The target was a DUF3887 domain-containing protein from Enterobacterales.

Target sequence, possibly a single domain of the protein: MRKIIKGMLVVSLFATATSAFAVGDPDANFAKTDCNSPKVRAMLIESYNDLLKSQNAEFTAIDAYDQKTVKGGLNVLTCYGTYEFSDGDKLAVTYKLYKNSLGQFINFFEPDE

Starting binder, a nanobody numbered sequentially along its chain: EVQLVESGGGVVQPGGSLRLSCAASGFLFSNRSMYWYRQAAGIERELIARIFSSGSTYYVDSVKGRFTISRDNSENTMYLQMNSLRAEDTGLYYCAYYGYIRGSALKELIWGQGTLVTVSS

Predicted starting complex, target first:
Amino acid sequence: MRKIIKGMLVVSLFATATSAFAVGDPDANFAKTDCNSPKVRAMLIESYNDLLKSQNAEFTAIDAYDQKTVKGGLNVLTCYGTYEFSDGDKLAVTYKLYKNSLGQFINFFEPDE
Amino acid sequence: EVQLVESGGGVVQPGGSLRLSCAASGFLFSNRSMYWYRQAAGIERELIARIFSSGSTYYVDSVKGRFTISRDNSENTMYLQMNSLRAEDTGLYYCAYYGYIRGSALKELIWGQGTLVTVSS
């Protein structure tokens, strides 16, 4: 059972299908990933903004900092840290990336509030 | 649970002053913008002042120079100092903030119960 949202599930990282039925995304290993690295922080901001855009929000994420790597491994990444928004609010958010049973990467955000 | 409790309302003569307080709990107050709204009889609630988490402020034109919004993050409390009160300032005063909608990245205003300000001669 999903804990987050009607219509909010952001599905990313699809591989382009080149045959009759290519399903699933290439494997990725996040075992050495640092959620607080500039590269991951930039990805977190972009991903949150994709979510906000998909819901027609009138504010944007402008920073993601003090990120902790809660879990990292084959096809799984969990980051937790502070996001700052264009309206001046801040929020601690858990980011989760994992594969569904079809091998597709799913990500979502769980705010502390 | 989130609670916003306004206090400090009362009856005052034109030209007088009042100080409203909003005690907040159930969220991280220091991270959030806080708002004062007011509602006169028969009218929709209107924004009158905003204070950002940074301490920066915004006022609508009708209250600029007369009202001062402030916050004390150590007490989880927002204030509204109202000077030079006028009859048109009469109404129910609400504190508010944007709470996140469960299962969504969107926000909605969460209101206190309100405190009544009456400006009459």
């Amino acid at each position: 059972m999903r804990k987050i949202i009607k219509g909010m599930l952001v599905v990313s990282l699809f591989a382009t299908a080149t045959s009759a039925f290519a399903v699933g995304d290439p494997d990725a290993n996040f075992a050495k990933t640092d959620c607080n690295s500039p590269k991951v922080r930039a990805m977190l901001i972009e991903s949150y903004n994709d979510l906000l855009k998909s819901q027609n929000a009138e504010f944007t994420a402008i920073d993601a900092y003090d990120q902790k790597t809660v879990k990292g491994g084959l096809n799984v990444l969990t980051c937790y840290g502070t996001y700052e928004f264009s309206d001046g609010d801040k929020l601690a958010v858990t980011y989760k990336l994992y594969k569904n049973s079809l091998g597709q990467f799913i990500n979502f955000f769980e705010p502390d509030e | 649970e989130v609670q916003l409790v306004e206090s400090g309302g009362g009856v005052v003569q034109p030209g007088g002053s009042l100080r409203l307080s909003c005690a907040a709990s159930g969220f991280l107050f220091s991270n959030r913008s806080m708002y004062w709204y007011r509602q006169a009889a028969g009218i929709e609630r209107e924004l009158i002042a905003r204070i950002f988490s940074s301490g920066s402020t915004y006022y609508v034109d009708s209250v600029k120079g007369r009202f001062t919004i402030s916050r004390d993050n150590s007490e989880n409390t927002m204030y509204l100092q109202m000077n030079s009160l006028r009859a048109e300032d009469t109404g129910l005063y609400y504190c508010a903030y944007y709470g996140y909608i469960r299962g969504s990245a969107l926000k909605e205003l969460i209101w206190g119960q309100g405190t009544l300000v009456t400006v009459s001669s």

All structures and outcomes described here were predicted, and none came from measurement.

The first candidate carried N31L+A105V, with the starting nanobody as the reference. N31, in CDR1, had rested against target K90, their backbones joined by a hydrogen bond. A105, in CDR3, had packed against L51 and L52 on a target helix and bonded through its backbone to Q55. The candidate underperformed in silico, and no reliable binding pose emerged. Branched valine may have crowded the helix, although its effect could not be separated from that of leucine.

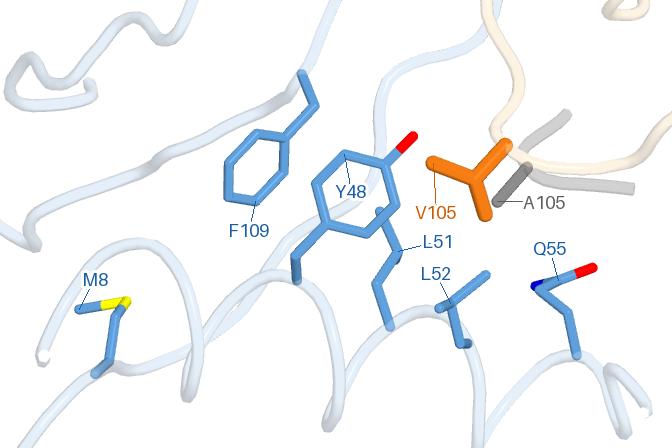
A105V beside target L51, L52 and Q55, with the old side chain gray, the new one orange and target residues blue. Dashes in these pictures mark polar contacts in a single prediction; the text follows the consensus of the predictions, so the two can differ.

N31R+S33A changed two CDR1 residues: the asparagine against target K90, and a serine that hydrogen-bonded to target D89 through both side chain and backbone. This pair underperformed the reference, leaving its placement uncertain. Alanine lacks the hydroxyl that bonded to the aspartate, and arginine brought positive charge near a lysine, so either could have been responsible.

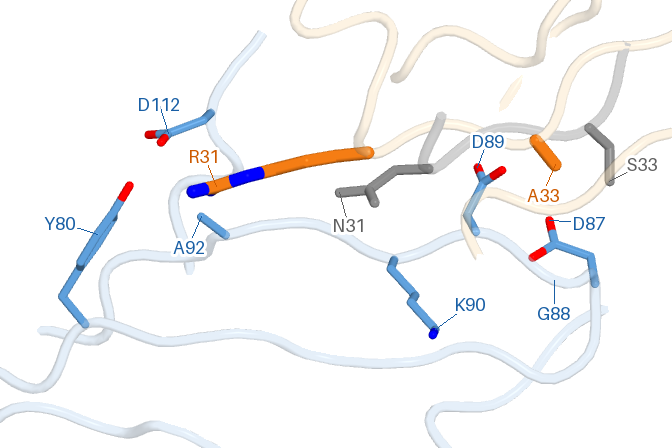
N31R+S33A near target D87, D89 and K90.

S104Y replaced the CDR3 serine that hydrogen-bonded to Q55 on the target helix. In silico, the reference outperformed it. The new contacts could not be established, but tyrosine holds its hydroxyl much farther from the backbone and probably could not reproduce the short reach of serine.

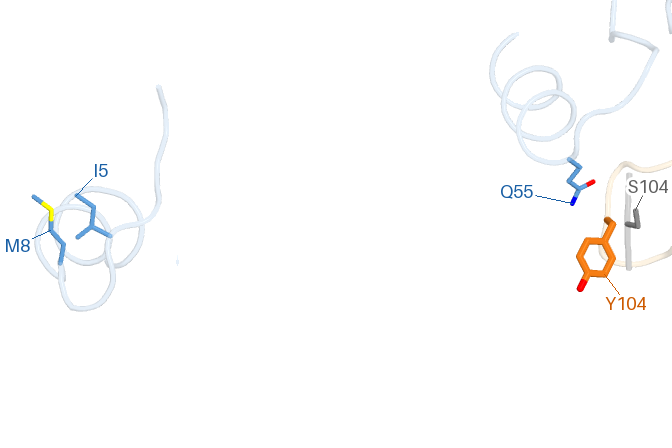
S104Y with target I5, M8 and Q55.

In S53T+S104L, the same partner of target Q55 was replaced along with S53, a CDR2 residue bonded to the backbone of target G88. The candidate underperformed and gave no dependable pose. A leucine side chain cannot form hydrogen bonds, which again suggested a need for a small polar residue at 104, though the extra methyl of threonine may also have interfered.

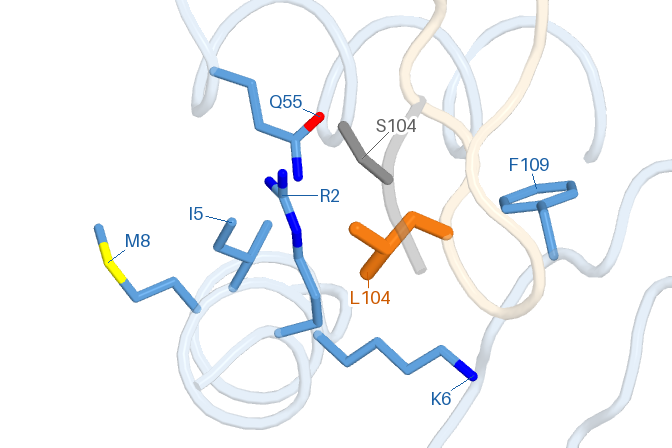
S104L among target I5, M8 and Q55.

S33R, made alone, exchanged the serine bonded to target D89 for arginine. It underperformed in silico, and its binding geometry remained unresolved. A positive charge might seem suited to the acidic target loop bearing D87 and D89, but the binder backbone already lay within hydrogen-bonding distance, perhaps leaving no room for a long side chain.

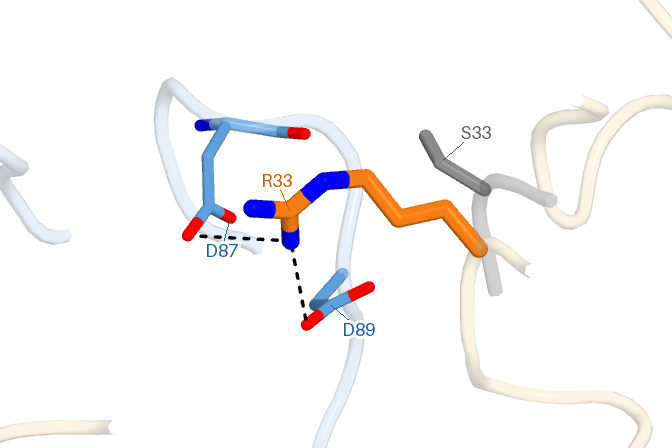
S33R beside target D87 and D89.

R32S+L106S shortened two side chains. R32, in CDR1, had formed salt bridges with target D89 and E113, while L106, in CDR3, had leaned on target Q55 and A57. The reference outperformed this candidate, which could not be placed with confidence. Serine supplies neither charge nor much nonpolar surface, so both loops plausibly lost support.

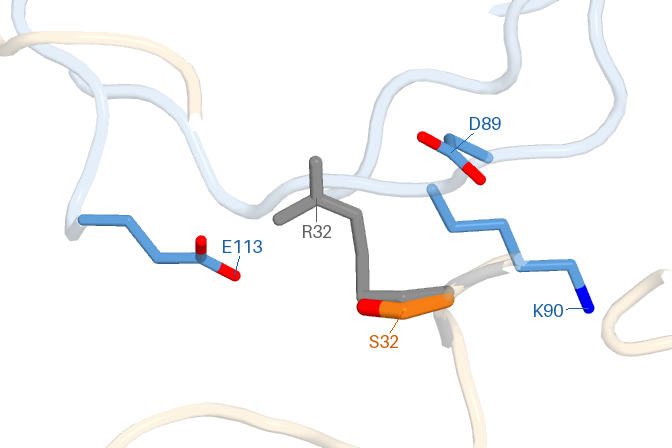
R32S near target D89, K90 and E113, with the variant overlaid on the reference pose.

F27H+A105V combined a replacement of the CDR1 phenylalanine touching target E113 with one of the alanine against target L51 and L52. The result underperformed in silico, without a trustworthy pose. Valine at 105 had now appeared in two underperforming candidates, consistent with tight space at the helix, but neither isolated it.

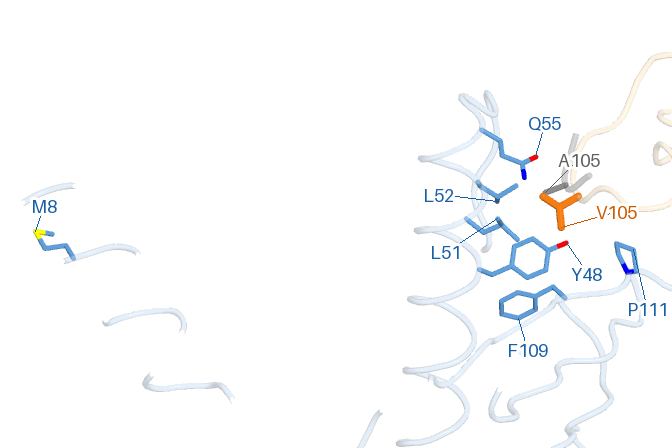
A105V with target Y48, L51, L52 and Q55.

R50G+R102F removed two arginines. R50, in CDR2, had hydrogen-bonded to the backbone of target D87, whereas R102, in CDR3, had no consistent partner. This candidate underperformed, and its contacts were uncertain. Glycine may have cost a hydrogen bond and loosened the binder backbone, while phenylalanine may have found nowhere to bury its ring.

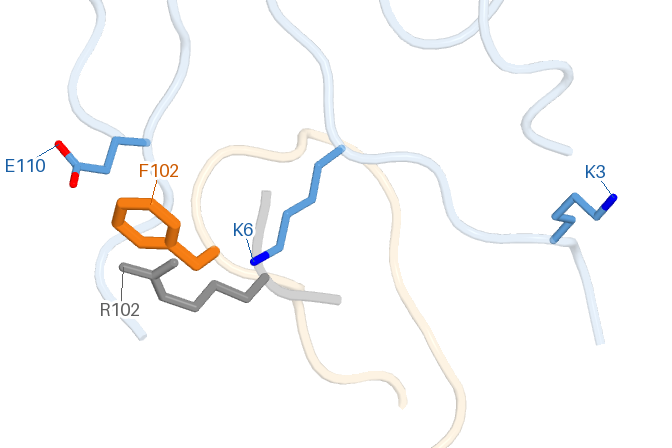
R102F near target K3, K6 and E110.

R32K altered only the arginine that paired with target D89 and E113. Although the charge was preserved, the candidate underperformed in silico and lacked a clear pose. The broad guanidinium group of arginine can donate hydrogen bonds in several directions, a geometry that the single amine of lysine probably could not match.

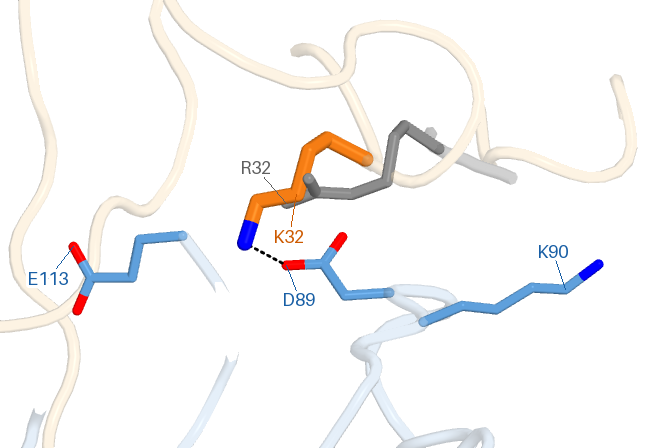
R32K beside target D89, K90 and E113.

K107Y replaced a CDR3 lysine that lay against target F59 and formed salt bridges with D87 and D89. The reference outperformed it. No firm picture of the complex emerged, but a neutral ring, even if it could pack against the phenylalanine, would presumably leave the two aspartates short of a countercharge.

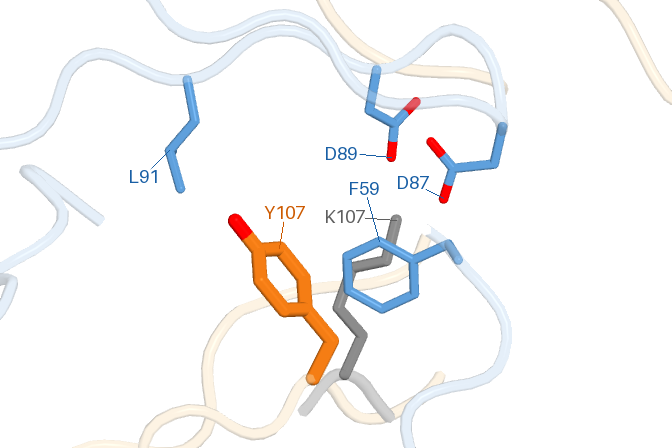
K107Y near target F59, D87 and D89, with the variant superimposed on the reference pose.

Y100T+K107N changed that lysine together with the CDR3 tyrosine resting on target L91. This combination underperformed in silico, with no reliable orientation on the target. Asparagine, like tyrosine, cannot form salt bridges, and threonine may have been too short to reach the leucine.

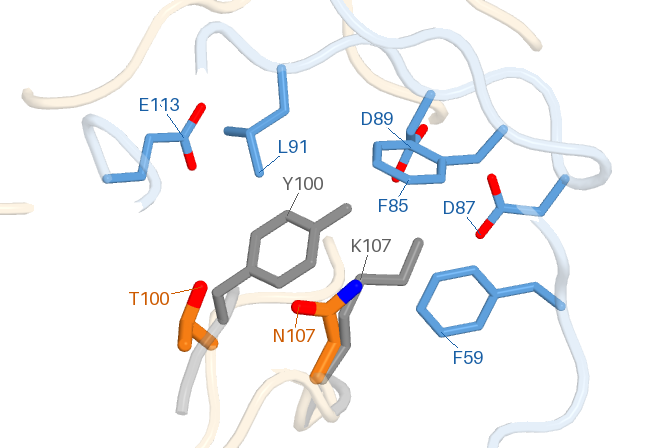
Y100T+K107N near target D87, D89 and L91, with the variant laid over the reference pose.

N31F+R102E replaced the asparagine against target K90 and the arginine that lacked a steady partner. It outperformed the starting nanobody in silico and became the reference, so both replacements were carried forward. F31 kept the backbone hydrogen bond to K90 and extended its packing along the target strand to L91 and A92, while E102 only grazed target I4. A flat ring covering more of the strand offered a likely explanation. However, the charge reversal near the basic N-terminus of the target might also have helped, and neither replacement was tested alone.

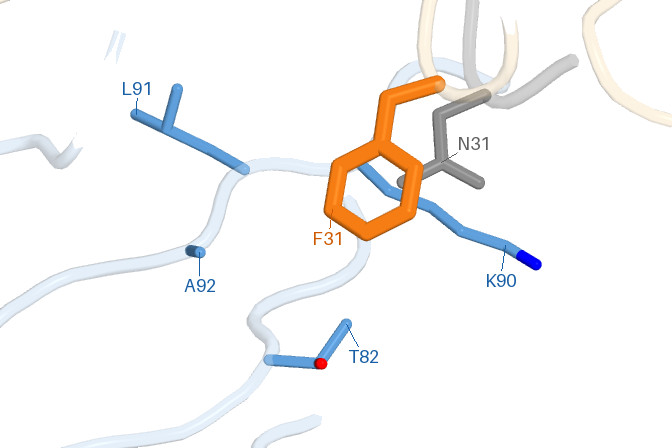
N31F with target T82, K90, L91 and A92.

F31W+F52I enlarged the ring lying on target K90, L91 and A92, and replaced a CDR2 phenylalanine that only brushed target D87. The candidate outperformed the reference and took its place. W31 retained the strand contacts and also reached target T82, while I52 packed against target G88.

Neighboring contacts shifted as well. Binder R32 gained packing against target D89, the S33 side chain switched its hydrogen bond from D89 to the backbone of target D87, and binder R50 lost its own bond to that backbone. Wider coverage by tryptophan, a closer fit of isoleucine to the loop, or both may have outweighed that loss.

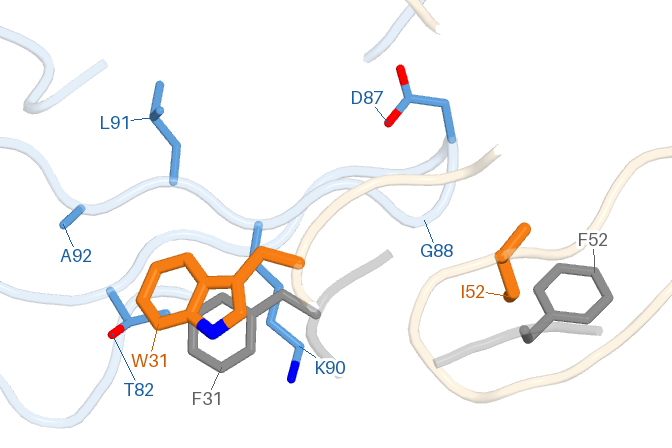
F31W+F52I beside target T82, G88, K90 and A92.

W31R+S33A exchanged the tryptophan spanning target T82 and K90 to A92, along with the serine bonded to target D87 and D89. It underperformed in silico by a wide margin, and no credible pose was obtained. Giving up both the aromatic surface and the serine hydroxyl probably undermined CDR1, though the share of each was unknown.

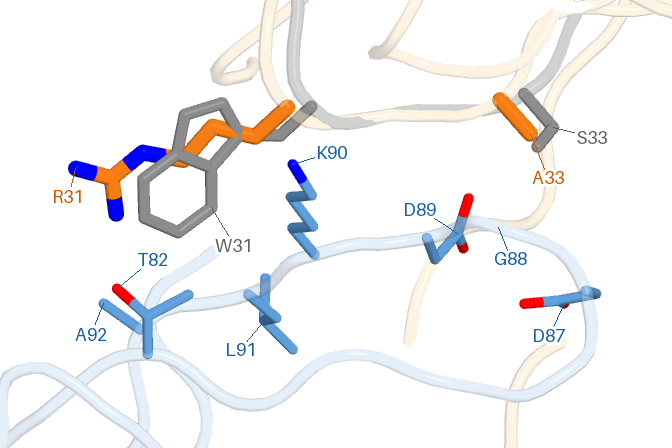
W31R+S33A near target T82, D87, D89 and K90.

S33K changed only that serine, which faced target D87 and D89. The reference far outperformed this candidate, whose contacts could not be assigned. As with arginine earlier, a long basic side chain seemed unable to fit where a short hydroxyl had served, despite the nearby negative charges.

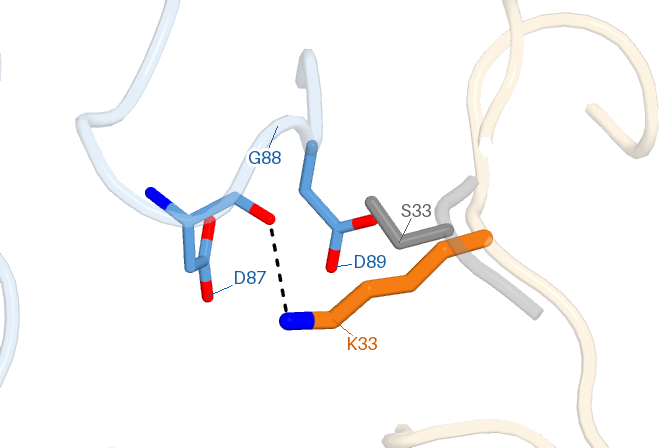
S33K beside target D87, G88 and D89.

Y100M put methionine in place of the CDR3 tyrosine that packed against target L91. The candidate outperformed the reference in silico, and the replacement was kept. M100 touched both L91 and E113 of the target, and binder S53 gained a hydrogen bond between its backbone and that of target G88. Methionine is more flexible than tyrosine and longer than threonine, so it may have preserved the nonpolar contact while letting the nanobody settle more snugly.

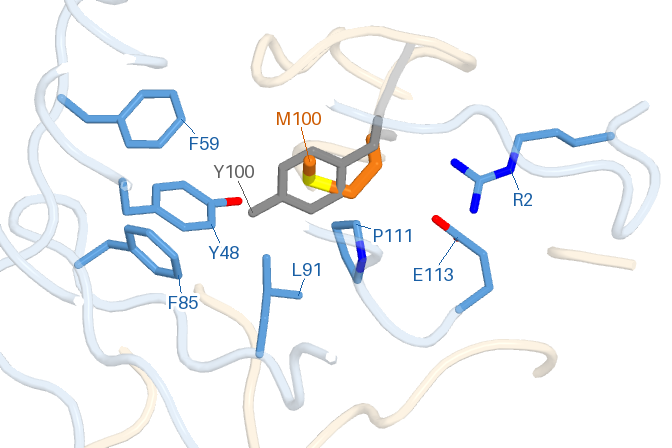
Y100M among target F59, F85, L91 and E113.

This candidate was the best overall, differing from the start by N31W+F52I+Y100M+R102E. It far outperformed the starting nanobody in silico, although its interface was predicted with only moderate confidence.

Its sequence: EVQLVESGGGVVQPGGSLRLSCAASGFLFSWRSMYWYRQAAGIERELIARIISSGSTYYVDSVKGRFTISRDNSENTMYLQMNSLRAEDTGLYYCAYYGMIEGSALKELIWGQGTLVTVSS

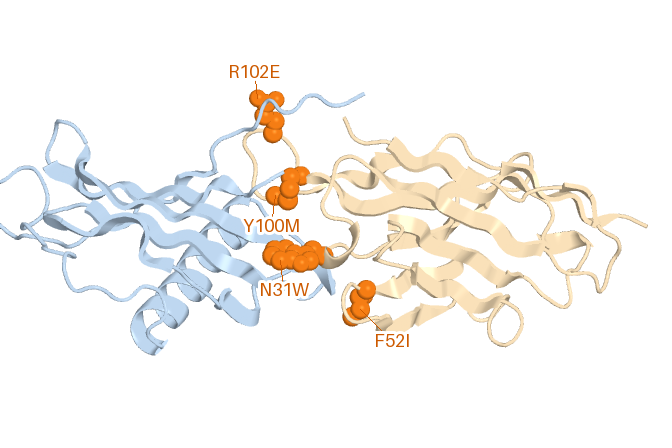
The whole final complex, with the target pale blue, the binder pale orange and side chains that differ from the start as orange spheres.

For this target, the predictions favored a binder that engaged the loop and strand from D87 to A92 while also contacting the helix bearing L51 and Q55. In CDR1, that meant a broad aromatic residue at 31 over the strand, arginine at 32 paired with target D89, and serine at 33 hydrogen-bonded to the loop. In CDR2, nonpolar I52 and small, polar S53 met target G88.

In CDR3, the favored design placed flexible, nonpolar M100 on target L91 and positively charged K107 against target D87 and D89. Binder S104 bonded to target Q55, compact A105 fitted against target L9 and L51, and L106 covered target Q55 and A57. Binder E102 lay against target I5 and G7, although the value of its charge remained unproven.

The predictions argued most directly against long basic side chains at 33, lysine at 32, and tyrosine at 104 or 107, while the case against valine at 105 rested on paired replacements. Overall, they favored extending packing while preserving the small hydrogen-bonding residues and the charged partners of the acidic target loop.